# Mutating a nanobody against a TfoX C-terminal domain protein

The target is a TfoX C-terminal domain-containing protein from an unclassified Armatimonadota bacterium, possibly just one domain of the full protein: MPHRTPLTDETPVAELWNLSDLTAGWLNELGIHTHGQLAEADLYELWAELKVRHRQVSKLMFYAVWGAVHNCHWQEVPPSEKDAFEAWRATVK

The starting binder is a 114-residue nanobody: QVQLVESGGGLVQAGGSLRLSCAASGSISRYSTVGWYRQAPGKQRELVAAIRSRNIIVYADSVKGRFTLSRDNAKNTVYLQMNSLKPEDTAVYYCNVHRNTAYWGQGTQVTVSS

The site on the target is mostly helical. It takes in the acidic stretch from Ala39 to Glu45, a patch around Trp66, Val69 and His70, and the C-terminal segment from about Glu81 to Val92, which includes Trp88. The starting nanobody meets it with all three CDR loops and with framework residues Tyr37, Leu47 and Trp104. Numbering runs sequentially along each chain and follows no antibody scheme.

Every structure and binding outcome here is a prediction, with no experimental measurement behind it. Each round makes its mutations in the best design so far and is judged against that design.

Round 1. Thr101Gly, in CDR3, is predicted to be unfavorable to binding. The threonine only grazes the target's His70 and Glu81, and the glycine is just as loosely placed near Tyr44, Trp66 and Glu81. Elsewhere, the binder's Tyr37 and His98 gain hydrogen bonds to the target's backbone, while Arg52 and Ser53 each lose one. Glycine may loosen the loop, though the local contacts say little about the cause. Thr101 stays.

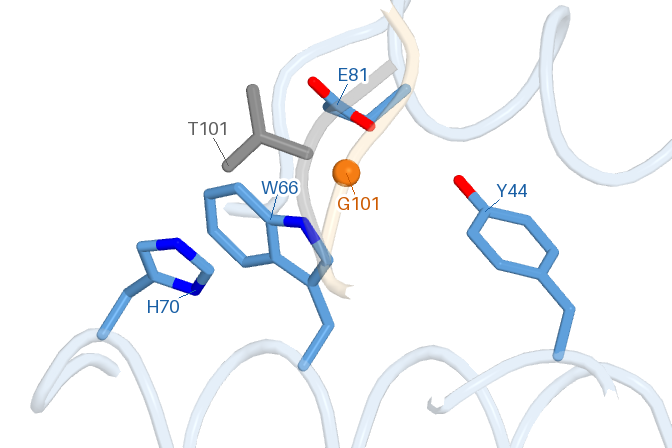
Thr101Gly beside the target's Tyr44, Trp66, His70 and Glu81, with the old side chain in gray, the new one in orange and target residues in blue. Each close-up shows one of several predicted models, with close polar atoms joined by dashes; the text counts only contacts that most of the models share.

Round 2. With Thr33Glu in CDR1, the complex is expected to form far less readily. Thr33 rests against the target's Trp88, and the mutant yields no reliable model of the complex. A likely reason is that glutamate brings a negative charge to an aromatic contact close to the target's own Asp42 and Glu45. The mutation is dropped.

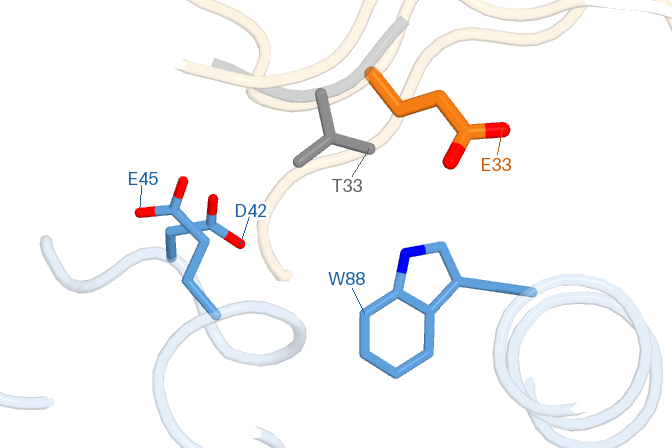
Thr33Glu with the target's Asp42, Glu45 and Trp88.

Round 3. With His98Tyr in CDR3, the modelled binder holds the target much worse. His98 lies against the target's Tyr44 and Trp88, and with tyrosine there the binder cannot be placed with confidence. Both side chains are aromatic, so the trouble may be that the larger one lacks room. His98 is kept.

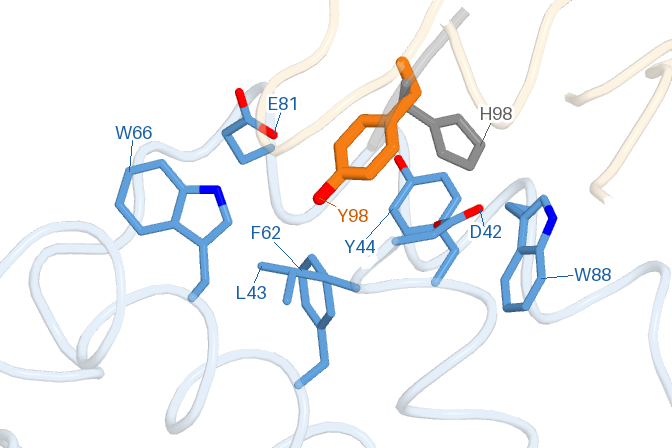
His98Tyr among target residues including Tyr44, Trp66, Glu81 and Trp88.

Round 4. Arg99Gly, also in CDR3, appears strongly unfavorable to predicted binding. The arginine forms a salt bridge with the target's Glu40, hydrogen-bonds to that residue's backbone and leans on Asp42. Glycine keeps only the backbone-to-backbone hydrogen bond with Leu43. The main chain alone seems a poor substitute for a side chain that engages this acidic stretch, and the design is left as it was.

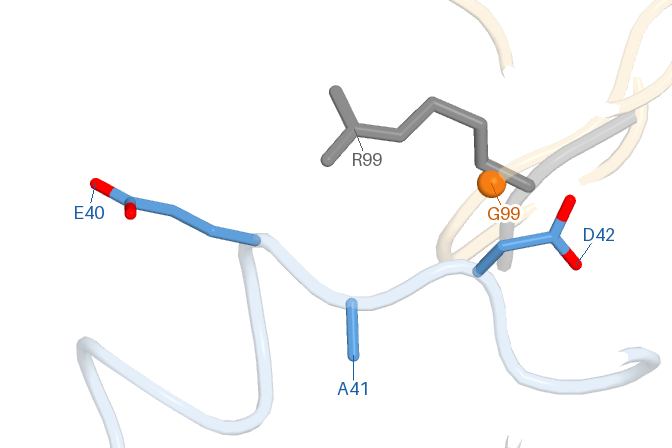
Arg99Gly next to the target's Glu40, Ala41 and Asp42.

Round 5. If the binder takes Arg99Phe and Ala102Arg together in CDR3, the complex is predicted to form much less readily. No dependable binding mode emerges. Phenylalanine cannot replace the polar bonds of Arg99 to the target's Glu40, and arginine adds bulk where the backbone of Ala102 bonds to the target's Glu81. Either could be responsible, and neither is carried forward.

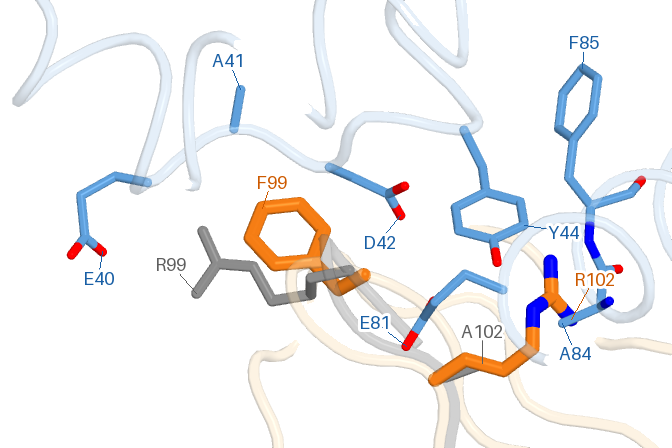
Arg99Phe and Ala102Arg laid onto the earlier design's pose, with target residues including Glu40, Asp42, Glu81 and Ala84.

Round 6. With Val58Thr in CDR2, computed binding is far weaker. Val58 sits against the target's Thr91, and the mutant has no trustworthy docked structure. Threonine is nearly the same shape as valine but trades a methyl for a hydroxyl, which suggests that this spot needs a nonpolar surface. The valine remains.

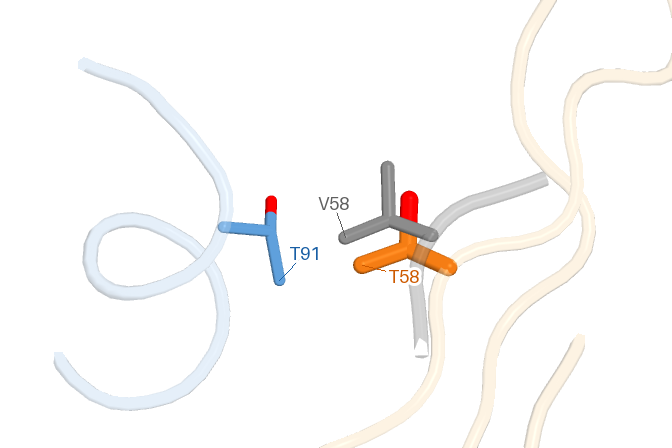
Val58Thr beside the target's Thr91.

Round 7. Arg52Thr, in CDR2, is predicted to be very unfavorable to binding. Arg52 makes a salt bridge with the target's Glu45, lies along Trp88 and Thr91, and hydrogen-bonds to the backbone of Thr91. Threonine hardly reaches Glu45 and makes none of the other contacts, and neighboring Ser53 loses its backbone bond to Glu45. Both the charge and the length of arginine probably count, and it stays.

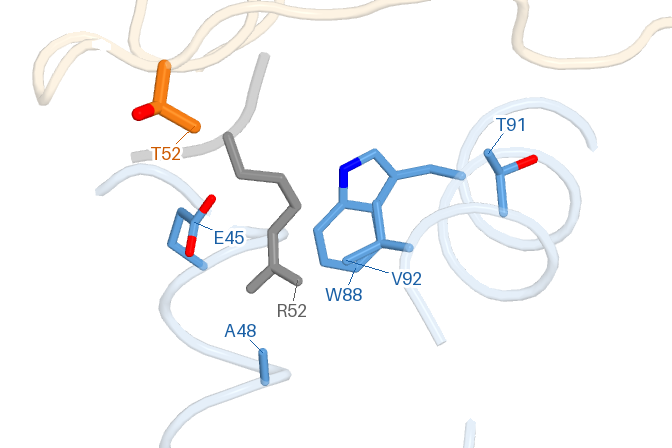
Arg52Thr with target residues including Glu45, Trp88, Thr91 and Val92.

Round 8. With Arg52Pro at the same CDR2 position, the complex is again expected to form far less readily. Proline does touch the target's Glu45, but it cannot pair with the charge or stretch to Trp88 and Thr91. The surrounding contacts shift, and the binder's Ser32 loses its hydrogen bond to Asp42. As with threonine, a short, neutral residue seems unable to span the two parts of the site, so the mutation is discarded.

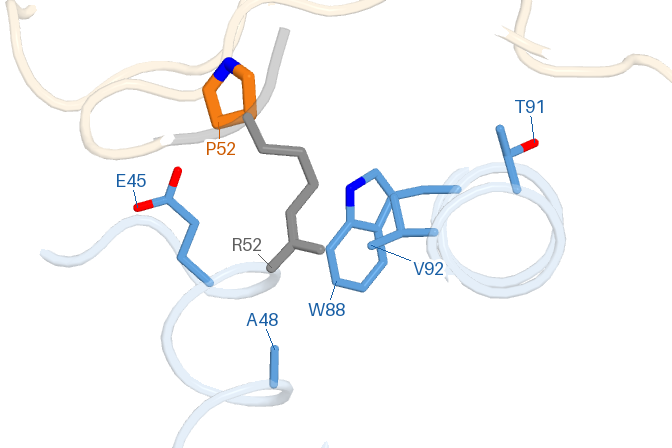
Arg52Pro with target residues including Glu45, Trp88, Thr91 and Val92.

Round 9. With Ser53Ala in CDR2 and Thr101Arg in CDR3, the binder is predicted to bind much better. Ala53 keeps the serine's packing and backbone hydrogen bond with the target's Glu45, so the hydroxyl looks dispensable. Arg101 only brushes Trp66, His70 and Glu81. Meanwhile the binder's Asn100 picks up the target's Val69, and His98 comes away from Trp88. Extra positive charge may suit this acidic site, but the contacts do not explain so large a gain, and neither mutation can be credited alone. Both enter the best design so far.

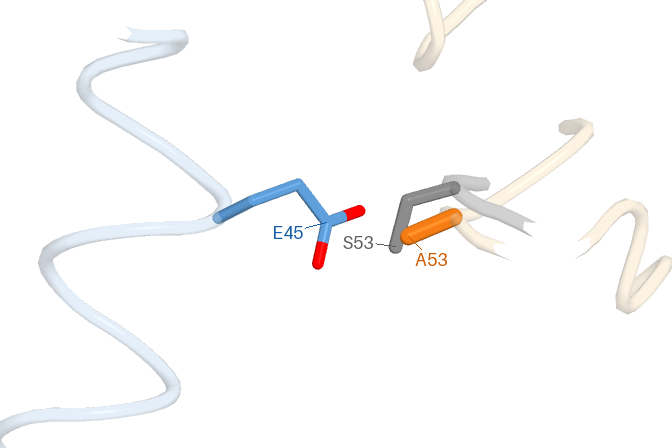
Ser53Ala beside the target's Glu45.

Round 10. Ser32Pro, in CDR1, appears favorable to predicted binding. The serine's hydrogen bond to the target's Asp42 gives way to packing by the proline ring. In the framework, Tyr37 gains packing and a hydrogen bond at the target's Ala84, and Leu47 moves from Ala90 to Trp88. Thr33 loses Trp88, and Arg52 loses its bond to Thr91. Proline restricts the backbone and may hold CDR1 in a shape that seats the whole binder better. It is carried forward.

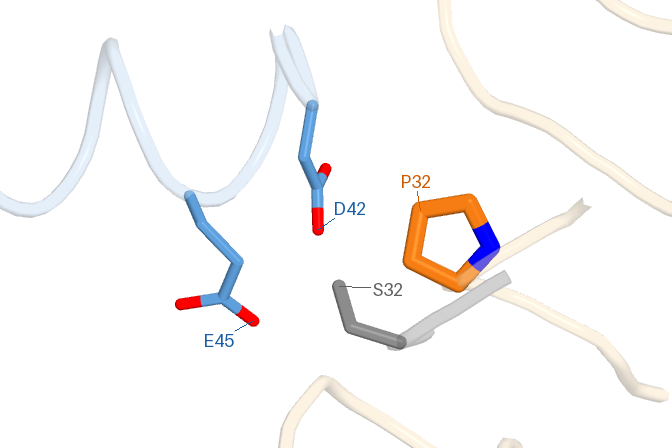
Ser32Pro near the target's Asp42 and Glu45.

Round 11. If Tyr59Gly in CDR2 is combined with Arg99Lys in CDR3, the modelled complex forms far less readily. By this stage Arg99 bonds to the backbones of the target's Glu40 and Leu43 without a salt bridge. Lysine keeps those bonds and adds a salt bridge to Glu40 and packing from Glu40 to Asp42, which looks like a gain. Position 59 only skims Thr91 either way, yet Tyr37, Leu47 and Arg52 all lose contacts with the target's C-terminal segment. Removing the tyrosine may unsettle that side of the nanobody, but the two effects cannot be separated. Both mutations are dropped.

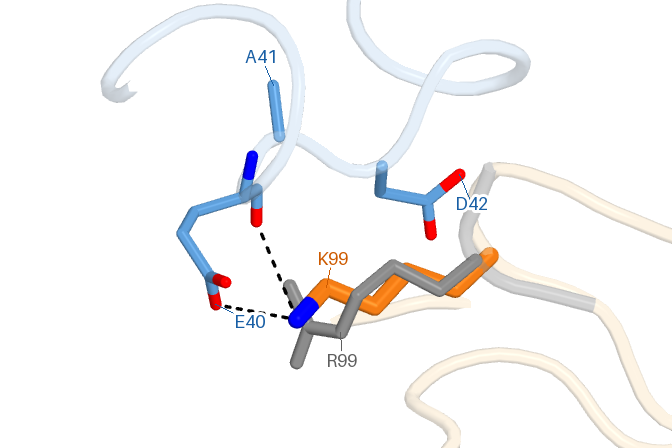
Arg99Lys next to the target's Glu40, Ala41 and Asp42.

Round 12. With Arg99Leu alone in CDR3, predicted binding is much weaker. Leucine keeps the main-chain bond to the target's Leu43 and lies against Ala41 and Asp42, but it cannot hydrogen-bond to the backbone of Glu40. As with glycine, the loss of a positive, hydrogen-bonding side chain beside acidic residues is a plausible cause. Arg99 is retained.

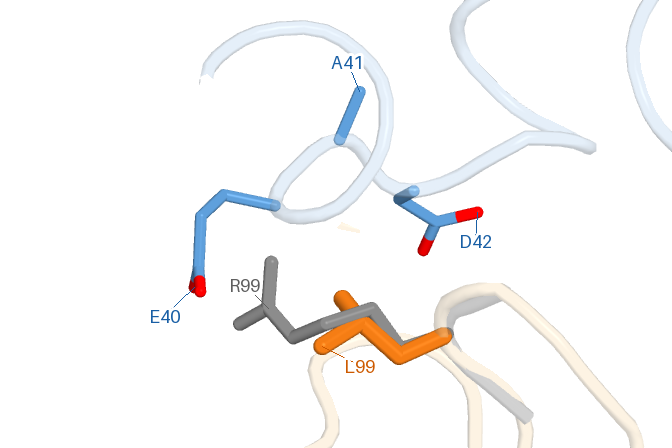
Arg99Leu next to the target's Glu40, Ala41 and Asp42.

Round 13. Ala53Ser in CDR2 together with His98Tyr in CDR3 is computed to be highly unfavorable to binding. In the best design so far, Ala53 touches the target's Glu45, while His98 rests on Tyr44 and hydrogen-bonds to Glu81. The double mutant cannot be docked convincingly. Tyrosine is the likelier cause, since it had this effect alone in round 3, whereas Ser53 is present in the starting complex. Neither is adopted.

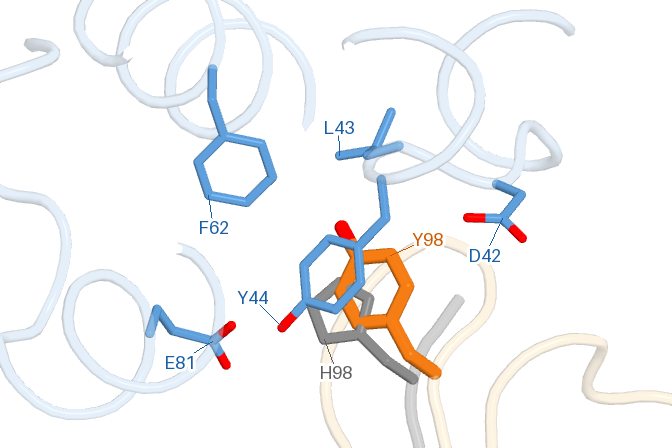
His98Tyr among target residues including Leu43, Tyr44, Phe62 and Glu81.

Round 14. With His98Arg in CDR3, the complex is predicted to form much less readily. Arginine could in principle pair with the target's Glu81, but no reliable bound structure is found. Taken with the tyrosine results, this suggests a confined space where histidine's compact ring can both meet Tyr44 and bond to Glu81. His98 stays.

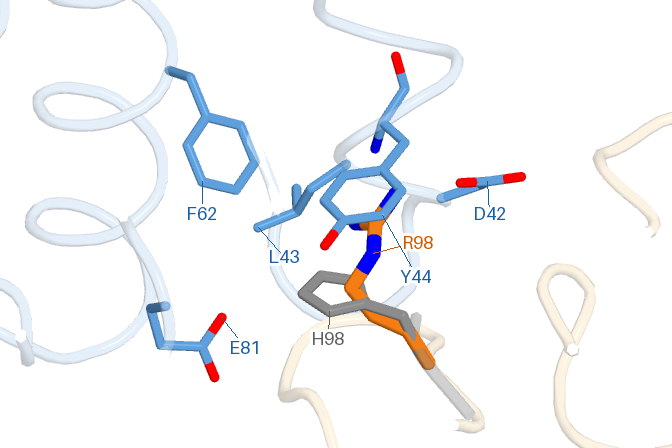
His98Arg laid onto the earlier design's pose, with target residues including Leu43, Tyr44, Phe62 and Glu81.

Round 15. With Asn100Val in CDR3, the binder is expected to bind far worse. Asn100 hydrogen-bonds to the backbone of the target's Ala39 and nestles against Leu43 and Val69, while its own backbone bonds to Trp66 and His70. The valine mutant gives no credible complex. Valine lacks the amide, and its branching may also distort the loop that presents those backbone bonds. The asparagine is kept.

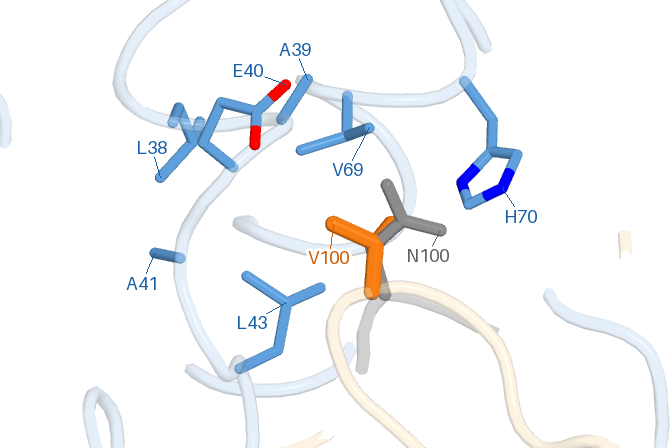
Asn100Val among target residues including Ala39, Leu43, Val69 and His70.

Round 16. Ala102Gly, in CDR3, is predicted to be favorable to binding. Both residues make the same backbone hydrogen bond to the target's Glu81, so the contacts offer no explanation. Losing the methyl may relieve crowding or let the backbone relax. That would fit the poor result with arginine here in round 5, although that variant carried a second mutation. The glycine is carried forward.

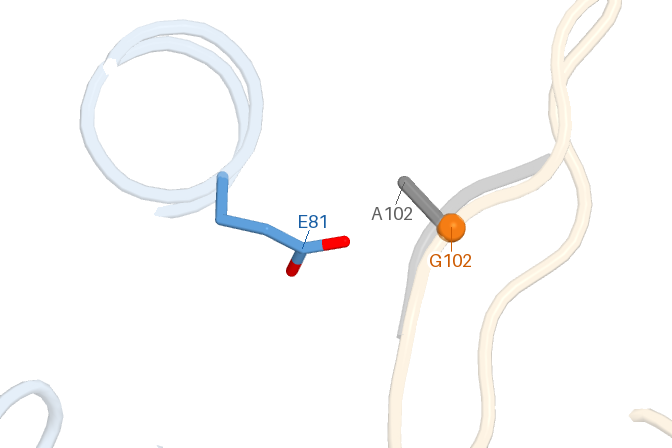
Ala102Gly beside the target's Glu81.

The best design overall carries Ser32Pro, Ser53Ala, Thr101Arg and Ala102Gly. It has a confidently modelled interface and is predicted to bind far better than the starting nanobody. Its sequence is: QVQLVESGGGLVQAGGSLRLSCAASGSISRYPTVGWYRQAPGKQRELVAAIRARNIIVYADSVKGRFTLSRDNAKNTVYLQMNSLKPEDTAVYYCNVHRNRGYWGQGTQVTVSS

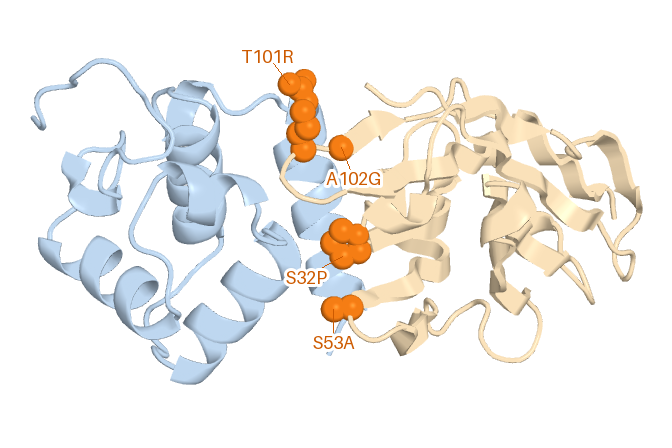
The whole final complex, with the target in pale blue, the binder in pale orange and the side chains that differ from the start as orange spheres.

So what does this target want from a binder? The predictions favor an interface anchored by CDR3 positions 98 to 100 and by position 52 in CDR2. Position 98 suits a compact histidine, against the target's Tyr44 and bonded to Glu81. Position 99 suits arginine, reaching the backbone of Glu40, and position 100 suits asparagine, whose amide bonds to Ala39. Position 52 calls for the length and charge of arginine, which pairs with Glu45 and extends to Trp88 and Val92. Nonpolar Val58 covers the end of the target's C-terminal segment, alongside framework residues Tyr37, Leu47 and Trp104, which are never mutated here.

Around those anchors, the predictions favor proline at 32, against the target's Asp42, and glycine at 102, where the backbone makes the contact. They also favor Ala53 and Arg101 as a pair, with Arg101 resting on the target's His70 in the final model.

They argue against glutamate at 33, a hydroxyl at 58, larger side chains at 98, short neutral residues at 52, uncharged residues at 99, valine at 100 and glycine at 101. Even lysine at 99 fares badly when paired with glycine at 59, despite its extra contacts, so a richer local contact pattern is no guarantee of better predicted binding.